# Nanobody recognition of a DUF4031 domain-containing protein

The target was a DUF4031 domain-containing protein, possibly a single domain of it.

Target sequence: MAVYVDDMRAPYGRMVMCHMLADTDQELHAMAARIGVARRWHQKAGTPHSHYDICLSKRMKAVAAGAVEIGRPDVAALIQRKRAATANDGEA

Starting nanobody, numbered sequentially along the chain: EVQLVESGGGLVQPGRSLTLSCAASGFTVSDNAMGWYRQAPGKQRELVAAIYDDVTMYADSVKGRFTISRDNAKNSIYLQMNSLRPEDTALYYCAAEDEENGNFYWGQGTQVTVSS

A model of the two together, with the target as the first chain:
């Protein structure tokens, strides 16, 4: 399982959120269900930027369940890998 | 009214230790995620350590040196900072997540300065 969480710096109203991403949307949704994050927090479905917005308590549950903490360069590398994979899928 | 009151900051030499405390009122620390953030001059505020339920989390730069703890009876959290380095110099904030009400609370901050 390759699910990732970025830095806790994204303001959302009075909350502070981070992004949870994964190599595939299937893995992303499985982790979201495991840590109790509702589907409405899923953004940019079907794109390389597909992610959930999650709060601190959920970020901690995700890491305890095996999510990998990543910084901005790692997020950029992930997005690029997913972009390349999407381009190949579209060649059929 | 939620209040987070930090204490324990100061000026210390490299290699020394400090303990930060955060007393919470209007808020139950045992039910919610709590943490310590820090902000150095010219940098963005960053998560240093967090505690929720039985899980703790640390920034890579402080692992093995800093320990977060919680005392439910005193409704407080602490940050034990060992082997302090000049790069740990920052304003340290206690923070609390209130997921039920959609709020994230900050203390006023306590300054930690590590300098020879």
């Amino acid at each position: 399982m390759a699910v990732y969480v970025d830095d806790m710096r994204a303001p959302y109203g009075r909350m502070v959120m981070c992004h949870m991403l994964a190599d595939t949307d299937q893995e992303l949704h499985a982790m979201a269900a495991r840590i109790g994050v509702a589907r409405r927090w899923h953004q940019k479905a079907g794109t390389p930027h597909s992610h959930y917005d999650i709060c601190l308590s959920k970020r901690m549950k995700a890491v305890a369940a095996g999510a990998v903490e990543i910084g901005r360069p790692d997020v950029a590398a992930l997005i690029q890998r997913k972009r390349a994979a999407t381009a190949n899928d579209g060649e059929a | 009214e939620v209040q987070l009151v930090e204490s324990g900051g100061g000026l210390v030499q490299p290699g020394r230790s400090l303990t930060l405390s955060c007393a919470a009122s209007g808020f139950t620390v045992s039910d919610n995620a709590m943490g310590w953030y820090r902000q150095a001059p010219g940098k963005q505020r960053e998560l240093v350590a967090a505690i929720y339920d039985d899980v703790t989390m640390y920034a890579d730069s402080v692992k093995g040196r800093f320990t977060i703890s919680r005392d439910n009876a005193k409704n407080s959290i602490y940050l034990q900072m060992n082997s302090l380095r000049p790069e740990d110099t920052a304003l340290y904030y206690c923070a609390a997540e209130d997921e039920e009400n959609g709020n994230f609370y900050w203390g006023q901050g306590t300054q930690v300065t590590v300098s020879s």

All structures and binding outcomes described here were predicted by computer, and none was measured.

## The binder's CDR2 and CDR3 loops

The first candidate combined Y58D and N103D. Binder Tyr58, in CDR2, had only grazed target Glu69, while Asn103, in CDR3, had rested against target Arg14. The pair was predicted to be severely damaging. No reliable bound arrangement emerged, so there were no contacts to explain the loss.

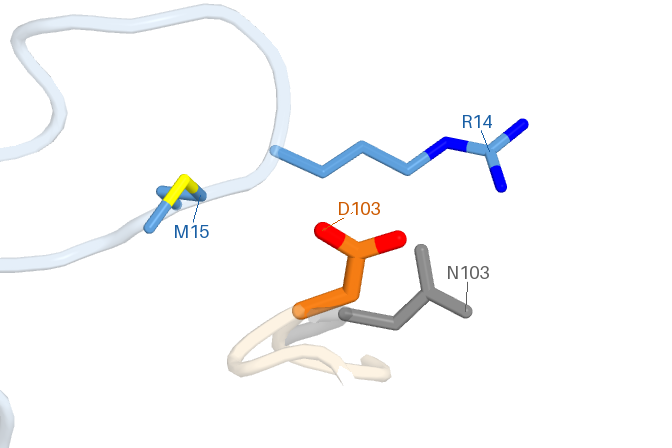
N103D beside target Arg14 and Met15, with the old side chain in gray, the new one in orange and target residues in blue. Each close-up shows one of several predicted models, with close polar atoms joined by dashes; some don't hold up in repeat predictions, and the text doesn't count them.

The next carried M57S and F104V. Binder Met57 had lain against target Arg59, Met60 and Val63. Binder Phe104 had touched target Met15, Val16 and Leu56 and shared a backbone hydrogen bond with Arg14. The mutations were expected to enhance affinity, and both were kept. Binder Ser57 hydrogen-bonded to target Arg59 and Glu69 while still touching Met60, and binder Val104 gave up only the contact with Leu56. A small hydroxyl group may have suited the charged neighbors, or valine may have fitted more easily, but the effects could not be separated.

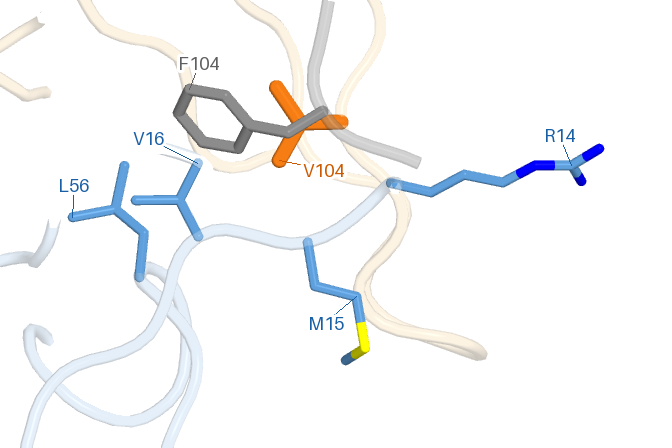
F104V with target Arg14, Met15, Val16 and Leu56.

S57M and N103R then replaced the binder serine bonded to target Arg59 and Glu69 and the asparagine beside target Arg14. Predicted binding was weaker than for the best design so far. Methionine regained its earlier packing at the expense of the hydrogen bonds, and binder Arg103 brought a positive charge close to that of target Arg14. Either could have accounted for the decline.

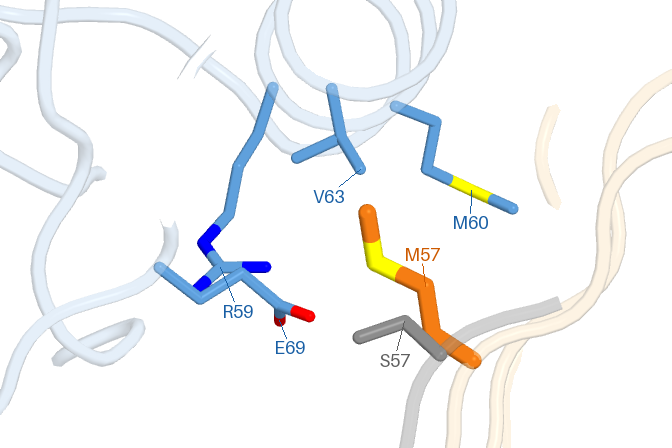
S57M among target Arg59, Met60, Val63 and Glu69.

D53L was paired with N103V. Binder Asp53 had no lasting contact with the target, whereas Asn103 lay against target Arg14. This candidate was predicted to be advantageous and became the best design so far. Binder Leu53 likewise found no steady partner, and Val103 kept the contact with target Arg14. Valine may have suited the nonpolar stem of the arginine side chain, although no added contact explained the gain.

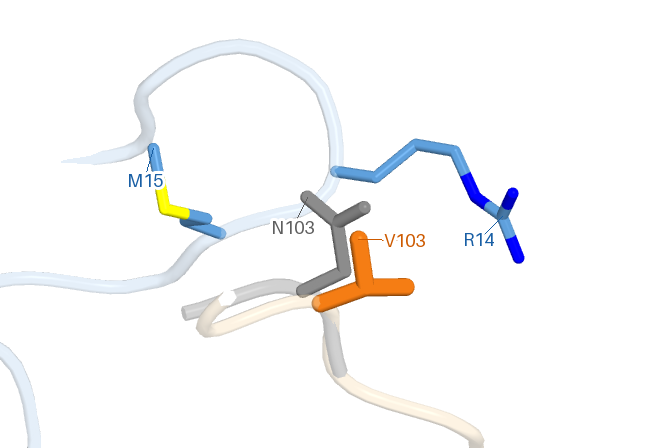
N103V next to target Arg14 and Met15.

## Around target Leu56, Arg59 and Met15

A33T and V103Q altered binder Ala33, a CDR1 residue seated against target Leu56 and Ser57, and the valine beside target Arg14. Together they were expected to reduce affinity sharply. Yet both new residues added hydrogen bonds, Thr33 to target Ser57 and Gln103 to target Arg14. Meanwhile, binder Tyr52 lost target Ser57, and binder Val104 lost target Met15. The new bonds probably failed to repay the disturbed packing and the cost of stripping water from polar groups.

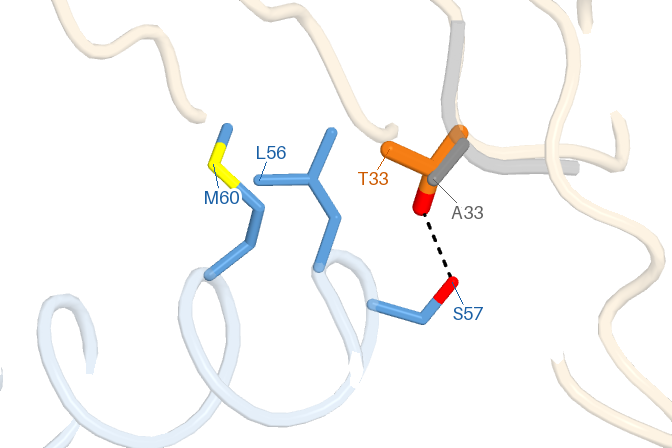
A33T facing target Leu56, Ser57 and Met60.

Another candidate joined S57K to G102Y. Binder Ser57 had hydrogen-bonded to target Arg59 and Glu69, while Gly102 had scarcely reached target Arg14 and Met15. The combination was predicted to be neutral and was not retained. Binder Lys57 formed a salt bridge with target Glu69 but approached the like-charged Arg59. Binder Tyr102 spread across target Tyr12, Met15, Met17 and Trp41. Better packing at one site may have offset a penalty at the other.

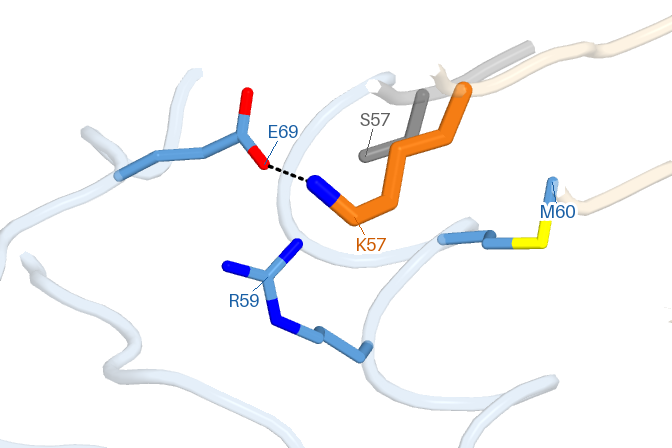
S57K near target Arg59, Met60 and Glu69.

T56L and V104L came next. Binder Thr56 had only brushed target Met60, whereas Val104 had contacted target Met15 and Val16 and bonded to the backbone of Arg14. The pair was predicted to be deleterious. The leucine at binder position 56 remained peripheral. Binder Leu104 kept the backbone bond but lost target Met15, and binder Trp106 lost target Val16, suggesting that the longer side chain unsettled the local fit.

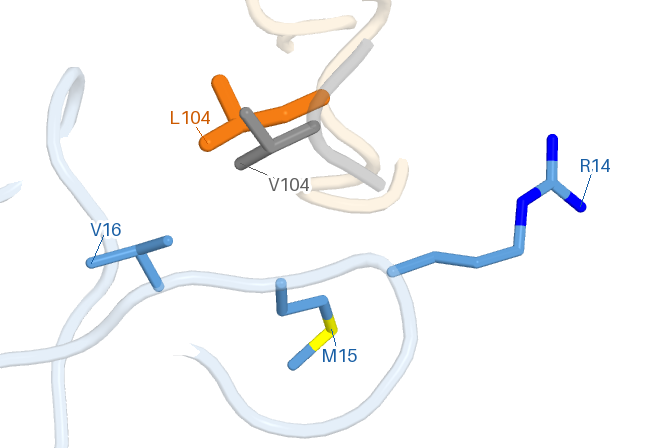
V104L alongside target Arg14, Met15 and Val16.

A33D and S57K placed charges where binder Ala33 had met target Leu56 and Ser57, and where binder Ser57 had bonded to target Arg59 and Glu69. Predicted binding was far weaker, and the complex could not be modelled with confidence. Because the lysine had already appeared in a neutral candidate, suspicion fell mainly on the aspartate, whose charge would be costly to bury against a leucine.

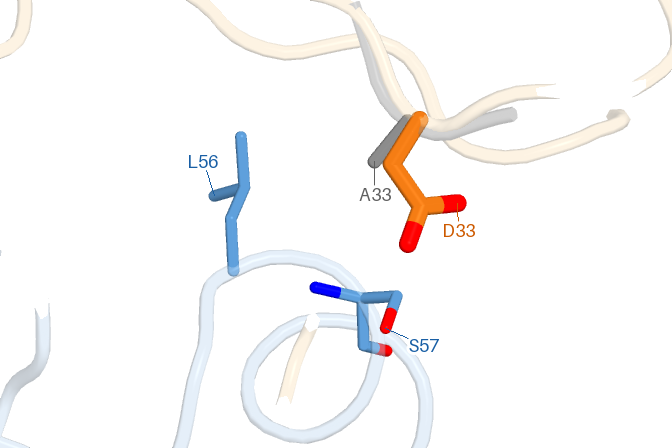
A33D, overlaid on the earlier design's pose, with target Leu56 and Ser57.

A50Y was combined with S57D. Binder Ala50 had nestled against target Leu56 and Met60, and the binder's serine had bonded to target Arg59 and Glu69. These mutations were predicted to be highly deleterious and left no dependable model of the complex. Tyrosine may have been too large for the alanine's space, and aspartate may have been repelled by target Glu69.

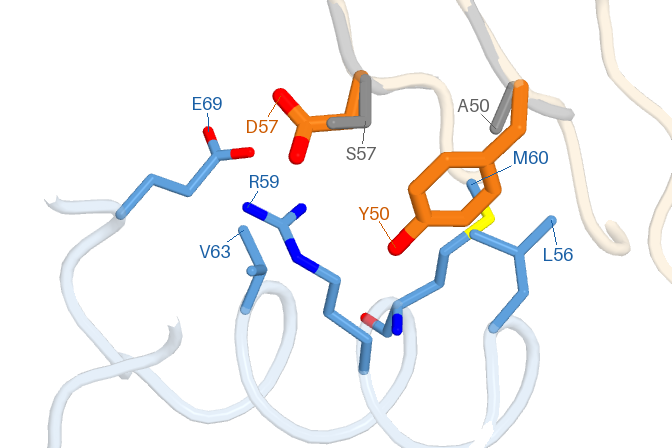
A50Y and S57D, overlaid on the earlier design's pose, with target Leu56, Arg59, Met60, Val63 and Glu69.

## The target helix from Leu56 to Lys61 and its surroundings

Y52H alone changed the binder tyrosine that lay across target Ser57, Met60 and Lys61. It was predicted to be tolerated, with no clear gain, and was not carried forward. Histidine kept the contacts with target Ser57 and Met60 but not Lys61, which formed a salt bridge with binder Glu99. A smaller aromatic ring apparently did much the same job.

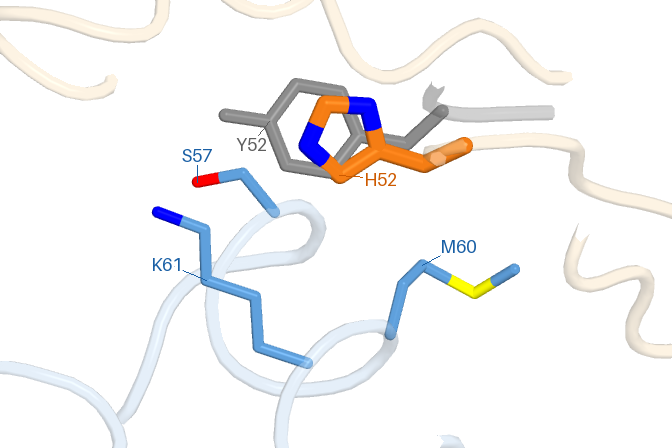
Y52H against target Ser57, Met60 and Lys61.

E97D shortened a CDR3 side chain by one methylene group. Binder Glu97 had touched target Cys55 and Leu56 and hydrogen-bonded to the backbone of target Leu56 and Ser57, as well as to that serine's side chain. The mutation was expected to reduce affinity greatly. Aspartate preserved the bonds to target Ser57 but lost both the backbone bond and the packing with Leu56. Backbone amides at the start of a helix often welcome a carboxylate, and glutamate's extra reach was probably needed to position one here. A new salt bridge between binder Glu99 and target Lys58 did not compensate.

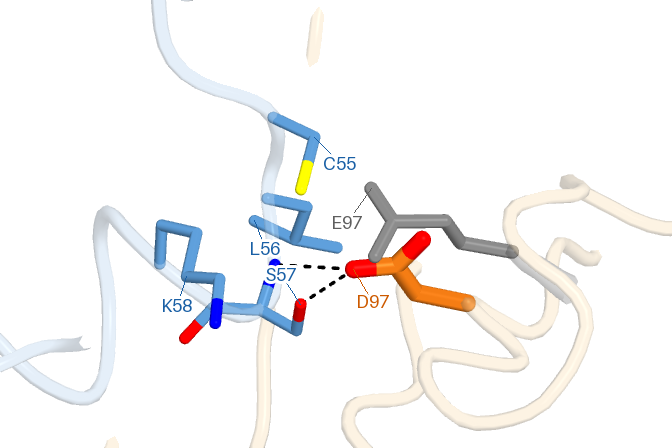
E97D with target Cys55, Leu56, Ser57 and Lys58.

L53D and V103I restored aspartate at a binder position with no steady partner and enlarged the valine beside target Arg14. Predicted binding was essentially unchanged, so the best design so far stood. Binder Asp53 made no lasting contact, and Ile103 met target Arg14 as valine had. This suggested that position 53 mattered little and that the earlier gain had come from a branched, nonpolar residue at 103, though neither was tested alone.

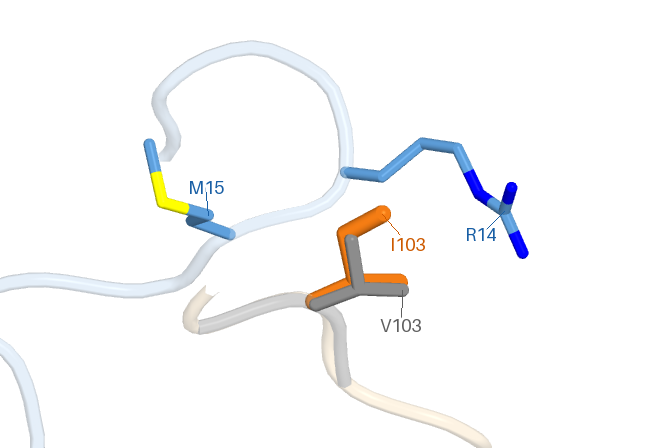
V103I beside target Arg14 and Met15.

A33M and E97F put larger nonpolar groups in place of binder Ala33, which touched target Leu56 and Ser57, and binder Glu97, which hydrogen-bonded to the same residues. The candidate was predicted to be strongly damaging. The nanobody shifted on the target, and although its Met33 reached target Met60, its Phe97 made no steady contact. Binder Ala50 also parted from target Leu56. Losing the glutamate's bonds was a likely cause, perhaps compounded by crowding at position 33.

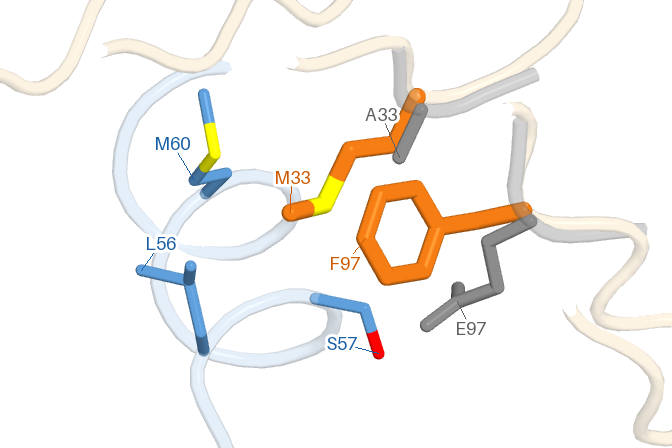
A33M and E97F with target Leu56, Ser57 and Met60, the old binder overlaid on the new pose.

Y52L exchanged the binder's ring over target Ser57, Met60 and Lys61 for a branched aliphatic group. Predicted binding was weaker. Leucine touched the same residues, so the contacts alone did not explain the difference. Since histidine had been tolerated, a flat ring may have matched this face of the helix better.

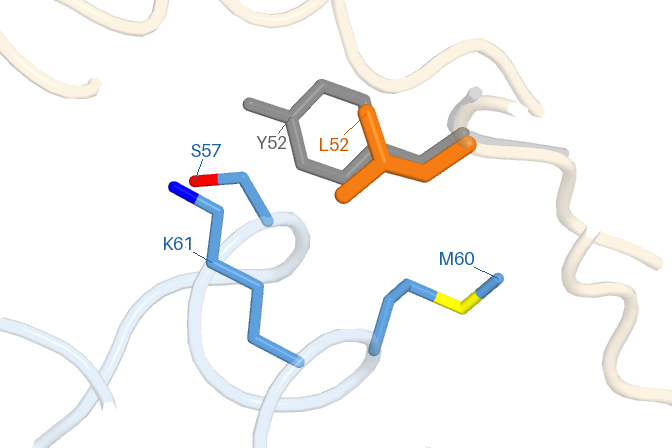
Y52L over target Ser57, Met60 and Lys61.

A50M lengthened the small binder side chain facing target Leu56 and Met60. This single mutation was predicted to be severely deleterious, and no trustworthy bound structure was obtained. Together with the candidate containing A50Y, it implied a tight limit on size. Even a flexible, nonpolar side chain seemed to have no room against this nonpolar surface.

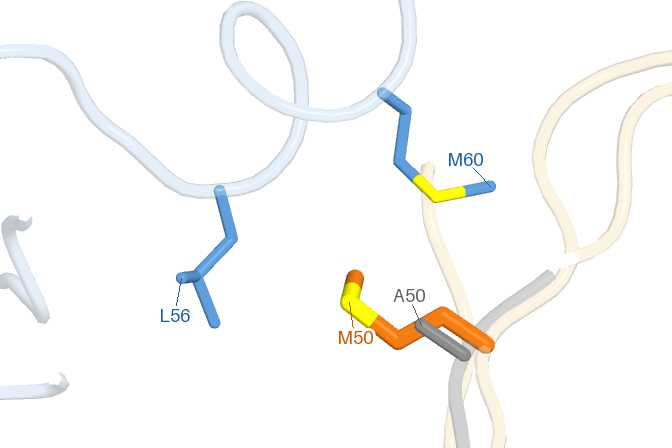
A50M facing target Leu56 and Met60.

## The CDR2 margin and the target surface around Met15

Y58F removed the hydroxyl from binder Tyr58, which had no persistent target contact in the best design so far. The mutation was predicted to be neutral and was not adopted. Phenylalanine made no steady contact either, consistent with a hydroxyl that contributed little to recognition.

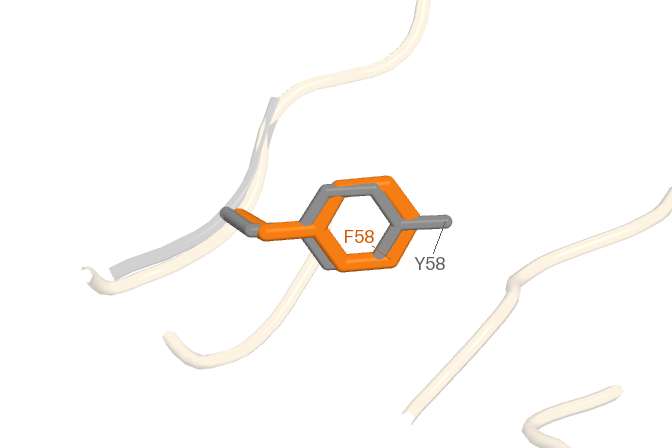
Y58F, with no target residue near enough to be drawn.

V103E and V104Y changed adjacent binder valines. The first had rested on target Arg14, and the second had bonded to that residue's backbone while touching target Met15 and Val16. A large reduction in affinity was expected. Binder Glu103 did form a salt bridge with target Arg14, and Tyr104 kept the backbone bond and reached target Leu56. However, the tyrosine lost target Met15 and binder Trp106 lost target Val16, as had happened with Leu104. Charge pairing apparently could not make up for bulk at 104, the loss of valine at 103, or both.

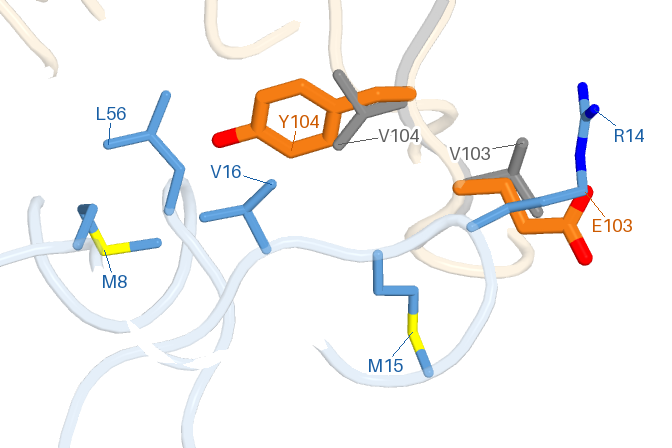
V103E and V104Y with target Met8, Arg14, Met15, Val16 and Leu56.

G102L added a side chain where the binder's glycine had only skimmed target Arg14 and Met15. It was predicted to be beneficial and gave a new best design so far. Leucine settled against target Met15 and Trp41, while binder Glu97 gained contact with target Met15 and binder Glu99 with target Cys55 and Ser57. Binder Ser57 lost its bond to target Glu69, and binder Val104 lost target Val16. Covering the nonpolar patch probably outweighed those losses. Tyrosine had reached the same patch earlier, when S57K may have masked a benefit.

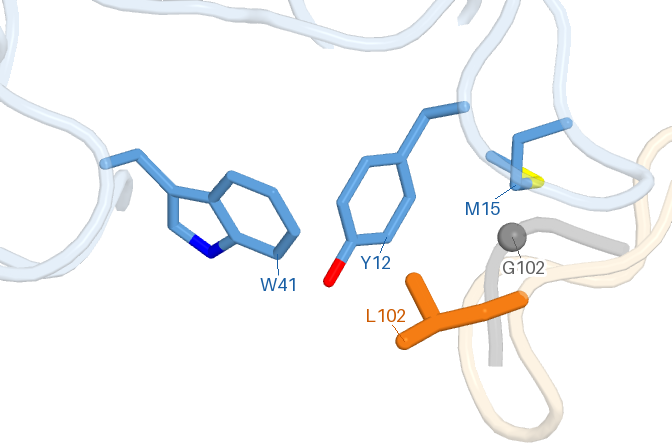
G102L near target Tyr12, Met15 and Trp41.

I51W and S57K were introduced into that design, in which binder Ile51 and Ser57 each made only glancing contact with target Met60. The pair was expected to reduce affinity and was set aside. Binder Trp51 remained at the margin, and Lys57 again paired with target Glu69 while lying close to Arg59. Repulsion may have outweighed the salt bridge, or the tryptophan may have strained the nanobody itself.

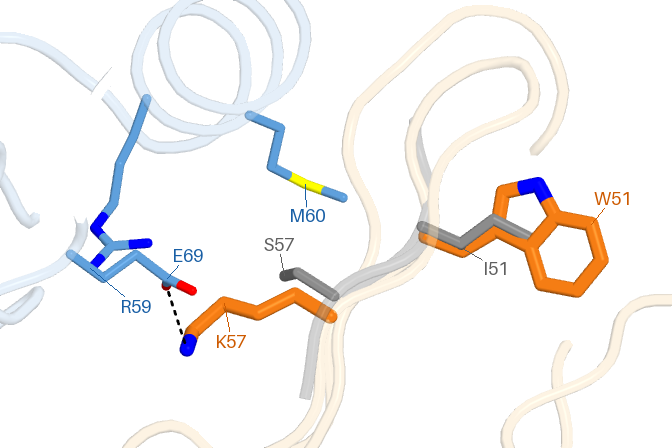
S57K and I51W with target Arg59, Met60 and Glu69.

## The interface as a whole

The best design overall carried D53L, M57S, G102L, N103V and F104V. Its predicted binding was far stronger than that of the starting nanobody, and its interface was modelled with confidence.

Final sequence: EVQLVESGGGLVQPGRSLTLSCAASGFTVSDNAMGWYRQAPGKQRELVAAIYLDVTSYADSVKGRFTISRDNAKNSIYLQMNSLRPEDTALYYCAAEDEENLVVYWGQGTQVTVSS

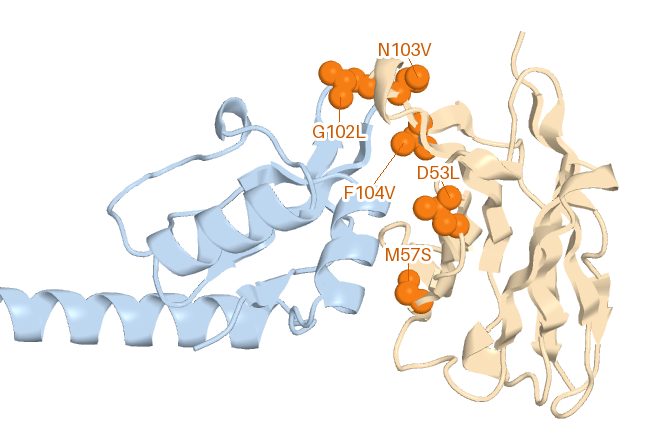
The whole final complex, with the target in pale blue, the binder in pale orange and side chains that differ from the start as orange spheres.

The predictions favored a close fit to the target helix from Leu56 to Lys61. On the binder, this meant glutamate at 97 to reach the helix backbone, alanine at 50 and probably at 33, and an aromatic ring at 52. Binder Glu99, which was never varied, added a salt bridge to target Lys58.

Beside target Arg14, Met15 and Trp41, the predictions favored a nonpolar stretch of CDR3, with leucine at 102, valine or isoleucine at 103, and a compact valine at 104 whose backbone bonded to the target. Of these, only the leucine's benefit was isolated. Serine was the preferred residue at binder position 57, again on evidence from paired mutations, while position 53 appeared permissive.

The changes to avoid were shortening or removing the binder's acidic side chain at 97, adding bulk at 50 and replacing the ring at 52 with leucine. Paired mutations also argued against larger residues at 33 or 104 and charges at 57 or 103. An extra hydrogen bond or salt bridge did not improve predicted binding when the surrounding fit was lost.